Side-chain replacements in an antibody Fv designed against a SpoU-type methyltransferase

The starting design is an antibody Fv modelled against a largely loop-built surface of a bacterial tRNA/rRNA methyltransferase SpoU type domain-containing protein. Its residues are labelled HC (heavy chain) or LC (light chain) and numbered sequentially along each chain.

Target sequence: MRVKKITELNRLSVEEFKSEPKTPLIIVLDNVRSLNNIGSVFRTSDAFLVEAVYLCGITATPPNVEIHKTALGAENSVAWAYYSDTDQAVEELKKNGYTLCAVEQAQNSIMLDELQLDSTKKYAVILGNEVKGVQQDVVSRCDCCVEIPQYGTKHSLNVSVAAGMVIWEFSKQLK

Starting design: VH: QVQLVQSGAELKKPGSSVKVSCKASGYDFNYYFMNWVKQAPGQGLEWIGRILPYADSAHYNQDFKDKATLTVDKSTNTAYMELSSLRSEDTAVYYCAREYDESLLDWGQGTLVTVSS VL: DIQMTQSPSTLSASVGDRVTITCKASENINNYLSWYQQKPGKAPKLLIYGASNLQTGVPSRFSGSGSGTDFTLTISSLQPDDFATYYCGQIAVDPITFGQGTKVEVK

Structure prediction before any mutation:
């Protein structure tokens, strides 16, 4: 096995990315505090052709140097919008026919490894604050709650890591 | 160099209102939260709220939602805080502060608002 | 709301002393804690962000440690310029909240 050279990867330009058909998936950041986490979500969203990233409440927006440090320019390719309250993003997504999934450890959640998506639908996935998670009111308005099964000593995953796992699984099923 | 320059001291009567300005320079005003902080005489710091100029979107400490109104003028890179129905307990120094790197990095010099009969 | 409790409220110290100020959050705030210095008639000045990161231009005798709920500001060798009031503040969740302050004064 040989590691590919950077010149062999054939990545899209920003302009090509903007015209490329997208995965019918929107990522909603519900009051995400860390600029590094925001930038990491942009980078993952670029990698999997996510339709857009919605930045809600306290969540900072591009342009921002600290977001750029982990996004590495993905914040210039992936579409994004700002909403002052996550409820506004939820209302718009419902109006536009998106199926909403909160990523949380909640009663009656669906485990990510058992999740079956409908490839004819479009989805929005909501990730929450590093300390408080997704607001309970937002969780209650979602169509489902997706939980990542965990067996270790920590209560939760870093939000950008959880985002990566969920984006991977959704992009795989919505191909 | 980031600078936040606030308007001068105000002497007000109970029941009136006051509008404090904070003129920003040295960074892109639209894309950073501008925060407002109260410090009553001899007291600590109390967060009032923040505004994102890009979206003209303000968020308030519940304790101040009926007291303070945050606005911006993007054409002059100026943030404003208006305090209504002034009472003696509103006597304080009020600071604007730019949010950067998950902290309040750049602070204005403060504006003393005194409310007395 | 997340309460921030500083200890002590007042501290008398001499130049050269090692000074330690603690800050306790009522709930976990990870490392979303900052330390501010304020001198009379002046605005607060950021010293430490992210619990332990020294802000540019702040002398290396200042350090921060801790995570979760328990945080410490340390001044390794107190200098004349360090007599001031110190505040911790959290920005993990709204509302942003501050400790009540610690006044470091001449012994």
């Amino acid at each position: 096995m040989r590691v590919k050279k950077i010149t062999e990867l054939n990545r899209l330009s920003v302009e090509e990315f903007k015209s490329e058909p997208k995965t019918p998936l929107i990522i909603v950041l519900d009051n995400v505090r860390s600029l590094n986490n925001i930038g990491s979500v942009f980078r993952t969203s670029d990698a999997f052709l996510v339709e857009a990233v919605y930045l809600c409440g306290i969540t900072a927006t591009p342009p921002n140097v600290e977001i750029h440090k982990t996004a590495l320019g993905a914040e210039n390719s992936v579409a994004w919008a700002y909403y002052s309250d996550t409820d506004q993003a939820v209302e718009e997504l419902k109006k536009n026919g998106y199926t909403l999934c909160a990523v949380e450890q909640a009663q009656n959640s669906i485990m990510l490894d058992e999740l079956q998506l409908d490839s004819t639908k479009k989805y929005a996935v909501i990730l929450g604050n590093e300390v408080k998670g997704v607001q309970q009111d937002v969780v209650s308005r979602c169509d489902c709650c997706v939980e990542i099964p965990q067996y270790g000593t920590k209560h939760s995953l870093n939000v950008s890591v959880a985002a990566g796992m969920v984006i991977w699984e959704f992009s795989k099923q919505l191909k | 160099q980031v600078q936040l320059v606030q308007s001068g001291a105000e002497l007000k009567k109970p029941g009136s209102s006051v509008k404090v300005s904070c003129k920003a320079s040295g960074y892109d005003f639209n894309y950073y939260f501008m925060n407002w902080v109260k410090q009553a005489p001899g007291q600590g710091l109390e967060w009032i709220g923040r505004i994102l100029p890009y979206a003209d979107s303000a968020h308030y400490n519940q304790d101040f939602k009926d007291k303070a109104t945050l606005t911006v003028d993007k054409s002059t890179n100026t943030a404003y805080m208006e305090l209504s129905s002034l009472r003696s307990e509103d006597t304080a120094v009020y600071y604007c502060a730019r949010e950067y790197d998950e902290s309040l990095l750049d602070w204005g010099q403060g504006t003393l608002v005194t409310v007395s009969s | 709301d997340i309460q921030m409790t500083q200890s002590p409220s007042t501290l008398s110290a001499s130049v050269g002393d090692r000074v330690t100020i603690t800050c306790k959050a009522s709930e976990n705030i990870n490392n979303y804690l900052s330390w501010y210095q304020q001198k009379p008639g002046k605005a607060p000045k950021l010293l430490i962000y992210g619990a332990s990161n020294l802000q540019t231009g702040v002398p290396s005798r200042f350090s921060g440690s801790g995570s979760g709920t328990d945080f410490t500001l340390t001044i390794s060798s107190l200098q004349p310029d360090d007599f001031a009031t110190y505040y911790c503040g959290q920005i993990a969740v709204d509302p942003i909240t501050f400790g009540q302050g610690t006044k470091v004064e001449v012994k």

Target Arg33 forms a salt bridge with HC Glu99 and lies against LC Tyr32 and LC Ile91. HC Tyr31, Phe33 and Tyr54 rest on target Pro63, Ile58 and Trp80, respectively, while LC Glu27 pairs with target Lys132. Like charges also meet, with HC Arg50 near target Arg33 and HC Asp101 near target Glu66. All structures, and all gains, losses and neutral effects, are computational estimates rather than measurements. Each mutant is compared with its parent, the best design up to that point.

1. The LC Ala92 to Ser mutant makes an interaction predicted to lose strength against the parent. Either residue at this CDR-L3 position hydrogen-bonds to target Asn129 through its backbone, and HC Tyr31 gains a contact with target Pro62. These contacts do not explain the loss, although the added hydroxyl may shed water without finding a partner.

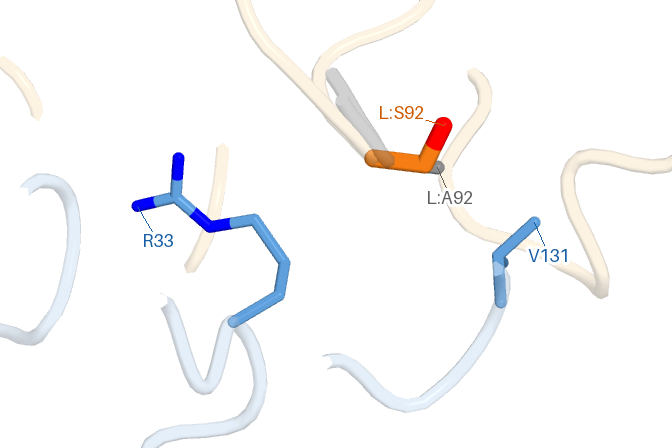
LC Ala92 to Ser, with the old side chain in gray, the new one in orange, and target Arg33 and Val131 in blue. Only one of the repeated predictions is pictured each time, with dashes for its possible hydrogen bonds; the text follows the consensus of the predictions, so the two can differ.

2. For HC His59 to Trp together with LC Asn30 to Tyr, the computed result is much weaker binding. In the parent, HC His59 in CDR-H2 hydrogen-bonds to the backbone of target Ser84, while LC Asn30 only grazes target Glu130 and Val131. The mutant cannot be placed reliably on the target. Either larger ring might crowd the interface, but their effects cannot be separated.

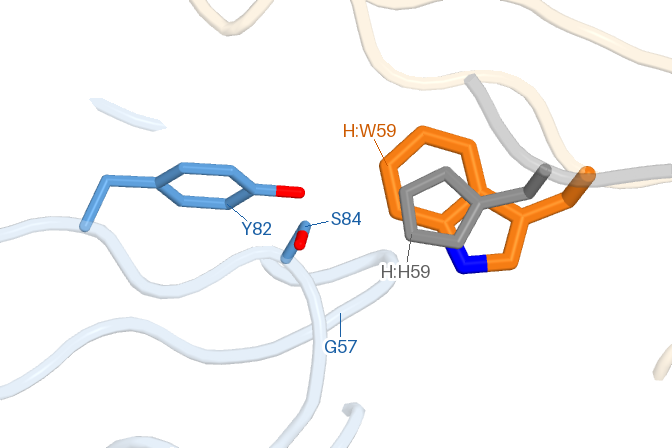
HC His59 to Trp, with target Gly57, Tyr82 and Ser84.

3. Combining HC Leu105 to Ala with LC Tyr32 to Phe strengthens predicted binding, and this mutant becomes the parent. HC position 105, in CDR-H3, has no consistent target contact with either side chain. In CDR-L1, phenylalanine keeps the tyrosine's packing against target Arg33, Ser34 and Glu130, and HC Glu102 now also packs against target Leu35. The hydroxyl appears dispensable, though this pair alone cannot show which replacement helps.

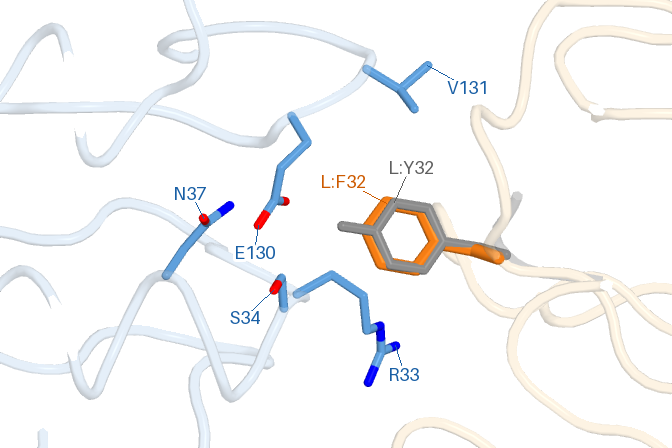
LC Tyr32 to Phe, with target Arg33, Ser34, Asn37, Glu130 and Val131.

4. The modelled outcome of LC Phe32 to Thr is a large loss of binding. The parent's ring spans target Arg33, Ser34 and Glu130, whereas the mutant yields no trustworthy complex. A short, branched side chain probably cannot bridge these target loops.

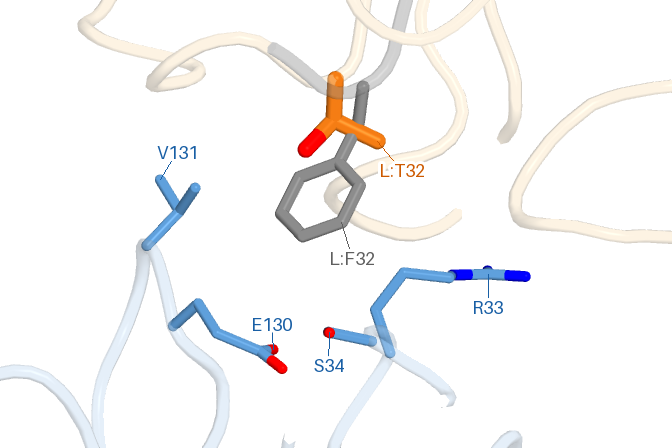
LC Phe32 to Thr, with target Arg33, Ser34, Glu130 and Val131.

5. The interaction made by the HC Tyr31 to Glu mutant is expected to lose much of the parent's strength. This CDR-H1 tyrosine lies against target Pro63, and with glutamate the binding arrangement becomes uncertain. Aromatic faces pair well with proline rings, so a flexible carboxylate is likely a poor substitute.

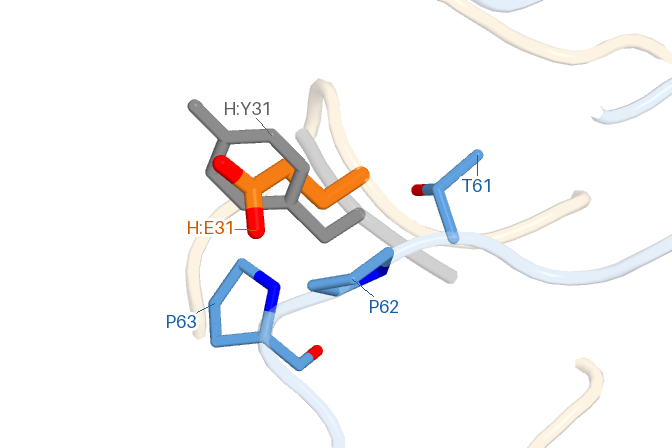
HC Tyr31 to Glu, with target Thr61, Pro62 and Pro63.

6. For HC Ser57 to Thr with LC Ile91 to Leu, computed binding is essentially unaltered, and the parent is retained. Threonine settles against target Ser84, which serine only brushes. Leucine keeps the backbone hydrogen bond to target Arg33 but loses the packing there, while HC Glu102 trades packing on target Leu35 for Arg33. The replacements may each be neutral, or they may cancel.

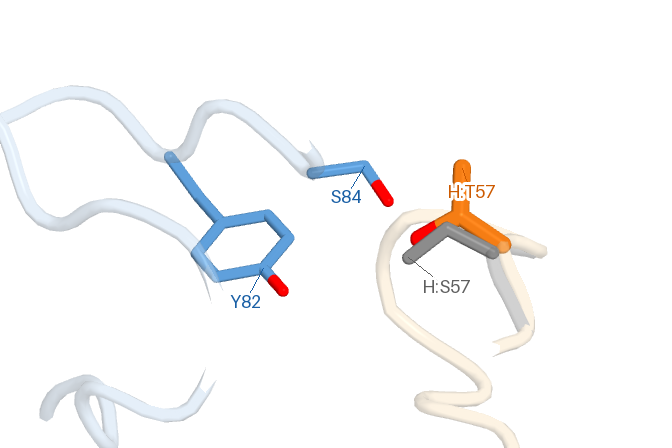
HC Ser57 to Thr, with target Tyr82 and Ser84.

7. The replacement LC Ile91 to Gln weakens predicted binding. The backbone hydrogen bond to target Arg33 again survives while the packing disappears, and new packing of HC His59 against target Ser84 does not compensate. Isoleucine plausibly supports the arginine side chain better than a polar amide does.

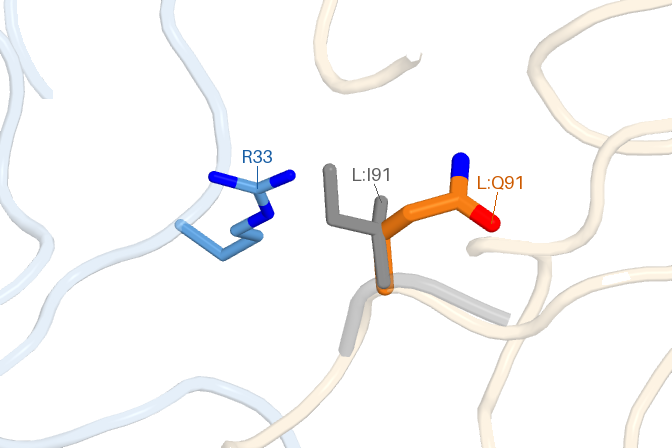
LC Ile91 to Gln, with target Arg33.

8. The expected outcome of LC Ala92 to Gln is a large loss of binding. Glutamine keeps the backbone hydrogen bond to target Asn129, adds a side-chain bond to it and reaches target Val131. Elsewhere, packing is lost between HC Glu102 and target Ser34, LC Asn30 and target Val131, and LC Phe32 and target Glu130. The longer side chain seems to win its contacts by unsettling the surrounding fit.

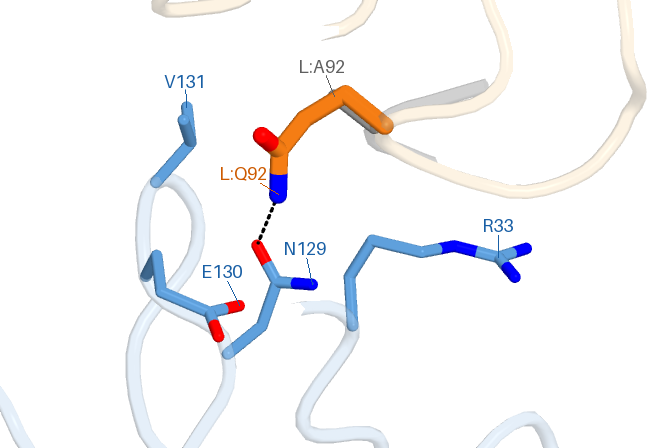
LC Ala92 to Gln, with target Arg33, Asn129, Glu130 and Val131.

9. The LC Phe32 to Tyr mutant makes a modelled interaction that loses strength against the parent. Both rings contact target Arg33, Ser34 and Glu130, so the contacts leave the difference unexplained. Because HC Ala105 remains, this reversion isolates a benefit of phenylalanine, perhaps because it avoids partly burying a hydroxyl.

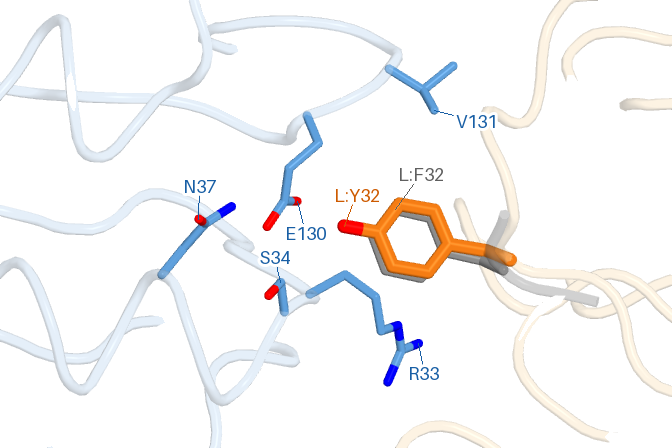
LC Phe32 to Tyr, with target Arg33, Ser34, Asn37, Glu130 and Val131.

10. For HC Phe33 to Met with LC Val93 to His, the computation gives far weaker binding. Phenylalanine sits against target Ile58, whereas methionine only skims target Gly57, Ile58 and Thr59. Histidine preserves the valine's contact with target Lys132. Lost aromatic packing is the more visible cause, but neither replacement is tested alone.

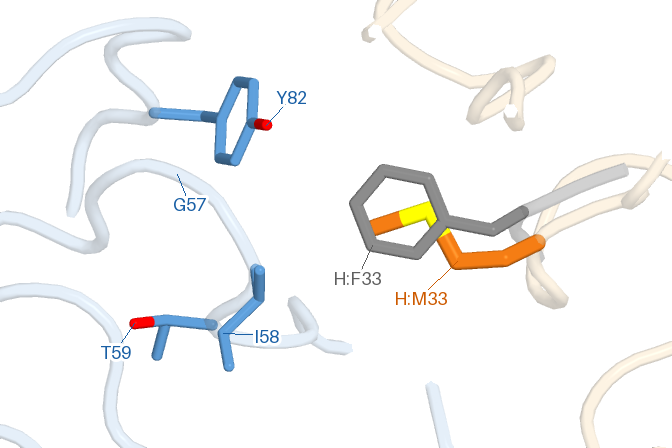
HC Phe33 to Met, with target Gly57, Ile58, Thr59 and Tyr82.

11. The replacement LC Phe32 to Val is predicted to weaken binding sharply. The ring's contacts with target Arg33, Ser34 and Glu130 give way to a complex too uncertain to interpret. Since valine fares as poorly as threonine, nonpolar character without the ring's reach appears insufficient.

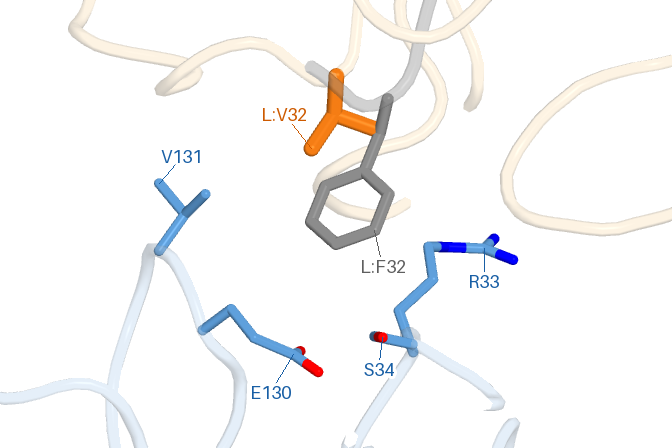
LC Phe32 to Val, with target Arg33, Ser34, Glu130 and Val131.

12. The computed outcome of HC Leu52 to Ile with HC His59 to Tyr is a large loss of binding. Isoleucine still meets target Tyr82, which HC Phe33 now also contacts. The new tyrosine, however, gives up the histidine's packing against target Gly57 and its hydrogen bond to the target Ser84 backbone. Both mutants with a larger ring here fare badly, suggesting a snug site, although each carries a second replacement.

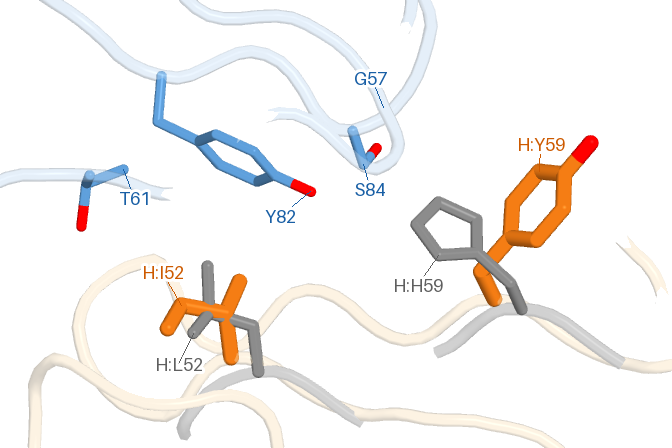
HC His59 to Tyr and HC Leu52 to Ile, with target Gly57, Thr61, Tyr82 and Ser84.

13. The interaction made by the LC Ile29 to Met mutant is predicted to keep about the parent's strength, and the replacement is not carried forward. Both side chains make only glancing contact with target Val131, consistent with a peripheral position. HC Glu102 loses its packing against target Ser34 at no evident cost.

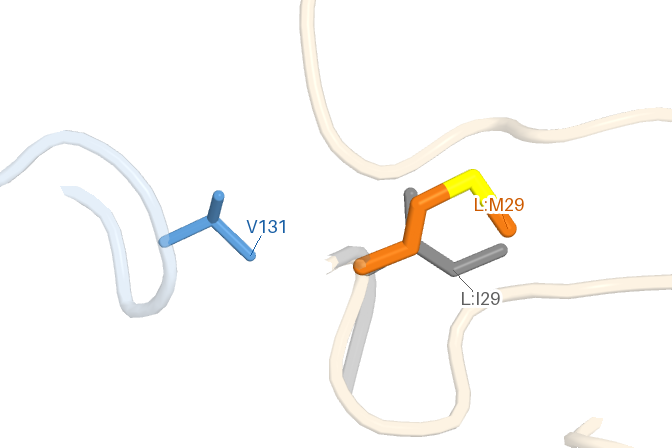
LC Ile29 to Met, with target Val131.

14. For LC Phe32 to Arg, computed binding is far weaker. No dependable arrangement replaces the ring's fit against target Arg33, Ser34 and Glu130. Although arginine could in principle pair with target Glu130, it removes the aromatic surface and probably brings positive charge close to target Arg33.

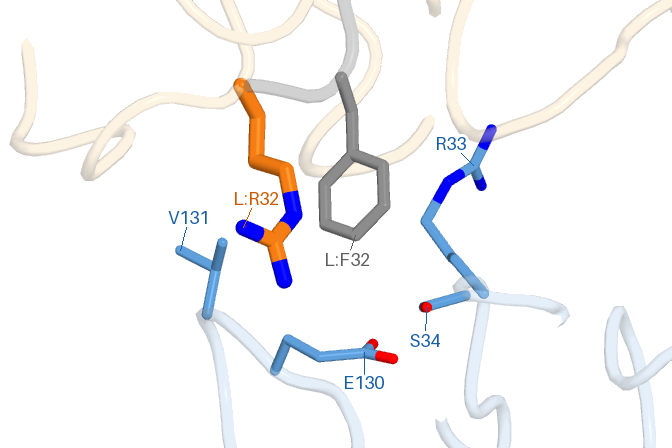
LC Phe32 to Arg, with target Arg33, Ser34, Glu130 and Val131.

15. The replacement HC Ser57 to Ala strengthens modelled binding and is carried forward. Serine lies at the fringe of target Tyr82 and Ser84, whereas alanine packs against that Ser84. A methyl group may fit closely without the cost of desolvating a hydroxyl. Threonine makes the same contact but keeps a hydroxyl, and its neutral result is confounded by a second replacement.

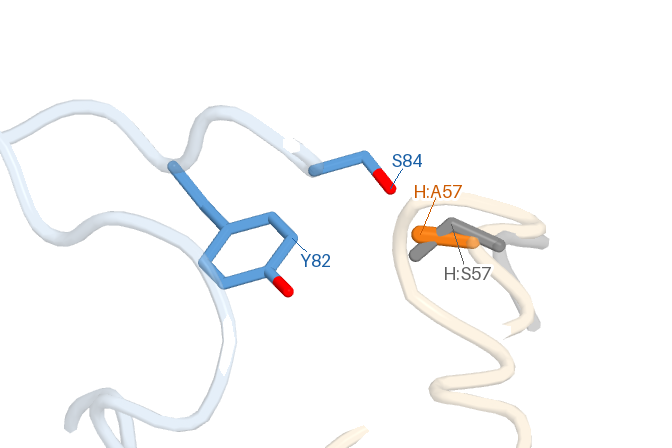
HC Ser57 to Ala, with target Tyr82 and Ser84.

The best design carries HC Ser57 to Ala, HC Leu105 to Ala and LC Tyr32 to Phe. It is predicted to bind far better than the starting design, with a confidently modelled interface. The separate contribution of HC Ala105 remains unresolved.

Final design: VH: QVQLVQSGAELKKPGSSVKVSCKASGYDFNYYFMNWVKQAPGQGLEWIGRILPYADAAHYNQDFKDKATLTVDKSTNTAYMELSSLRSEDTAVYYCAREYDESLADWGQGTLVTVSS VL: DIQMTQSPSTLSASVGDRVTITCKASENINNFLSWYQQKPGKAPKLLIYGASNLQTGVPSRFSGSGSGTDFTLTISSLQPDDFATYYCGQIAVDPITFGQGTKVEVK

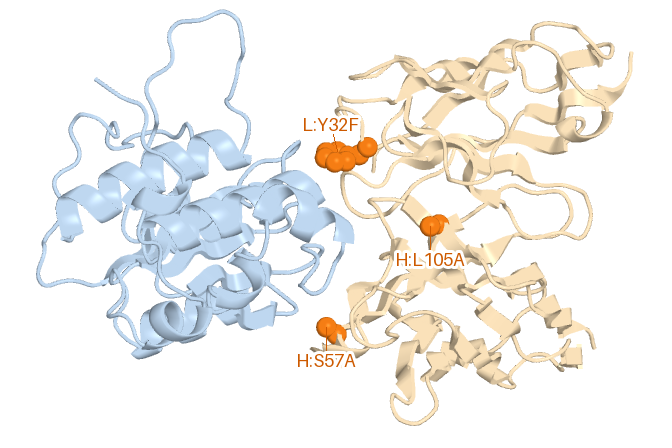
The final complex, with the target in pale blue, the binder in pale orange and the side chains that differ from the start as orange spheres.

The predictions favor a binder that surrounds target Arg33 with a carboxylate at HC position 99, a nonpolar side chain such as isoleucine at LC position 91, and phenylalanine at LC position 32. At that last position tyrosine is poorer, and threonine, valine and arginine are much poorer. They also favor tyrosine over glutamate at HC position 31, against target Pro63, and alanine at both HC position 57 and LC position 92. Paired replacements argue less firmly for keeping HC Phe33 on target Ile58 and HC His59 at target Ser84. The changes to avoid are removing well-seated rings and adding polarity or bulk where a small nonpolar residue already fits, even when the new side chain offers an extra hydrogen bond.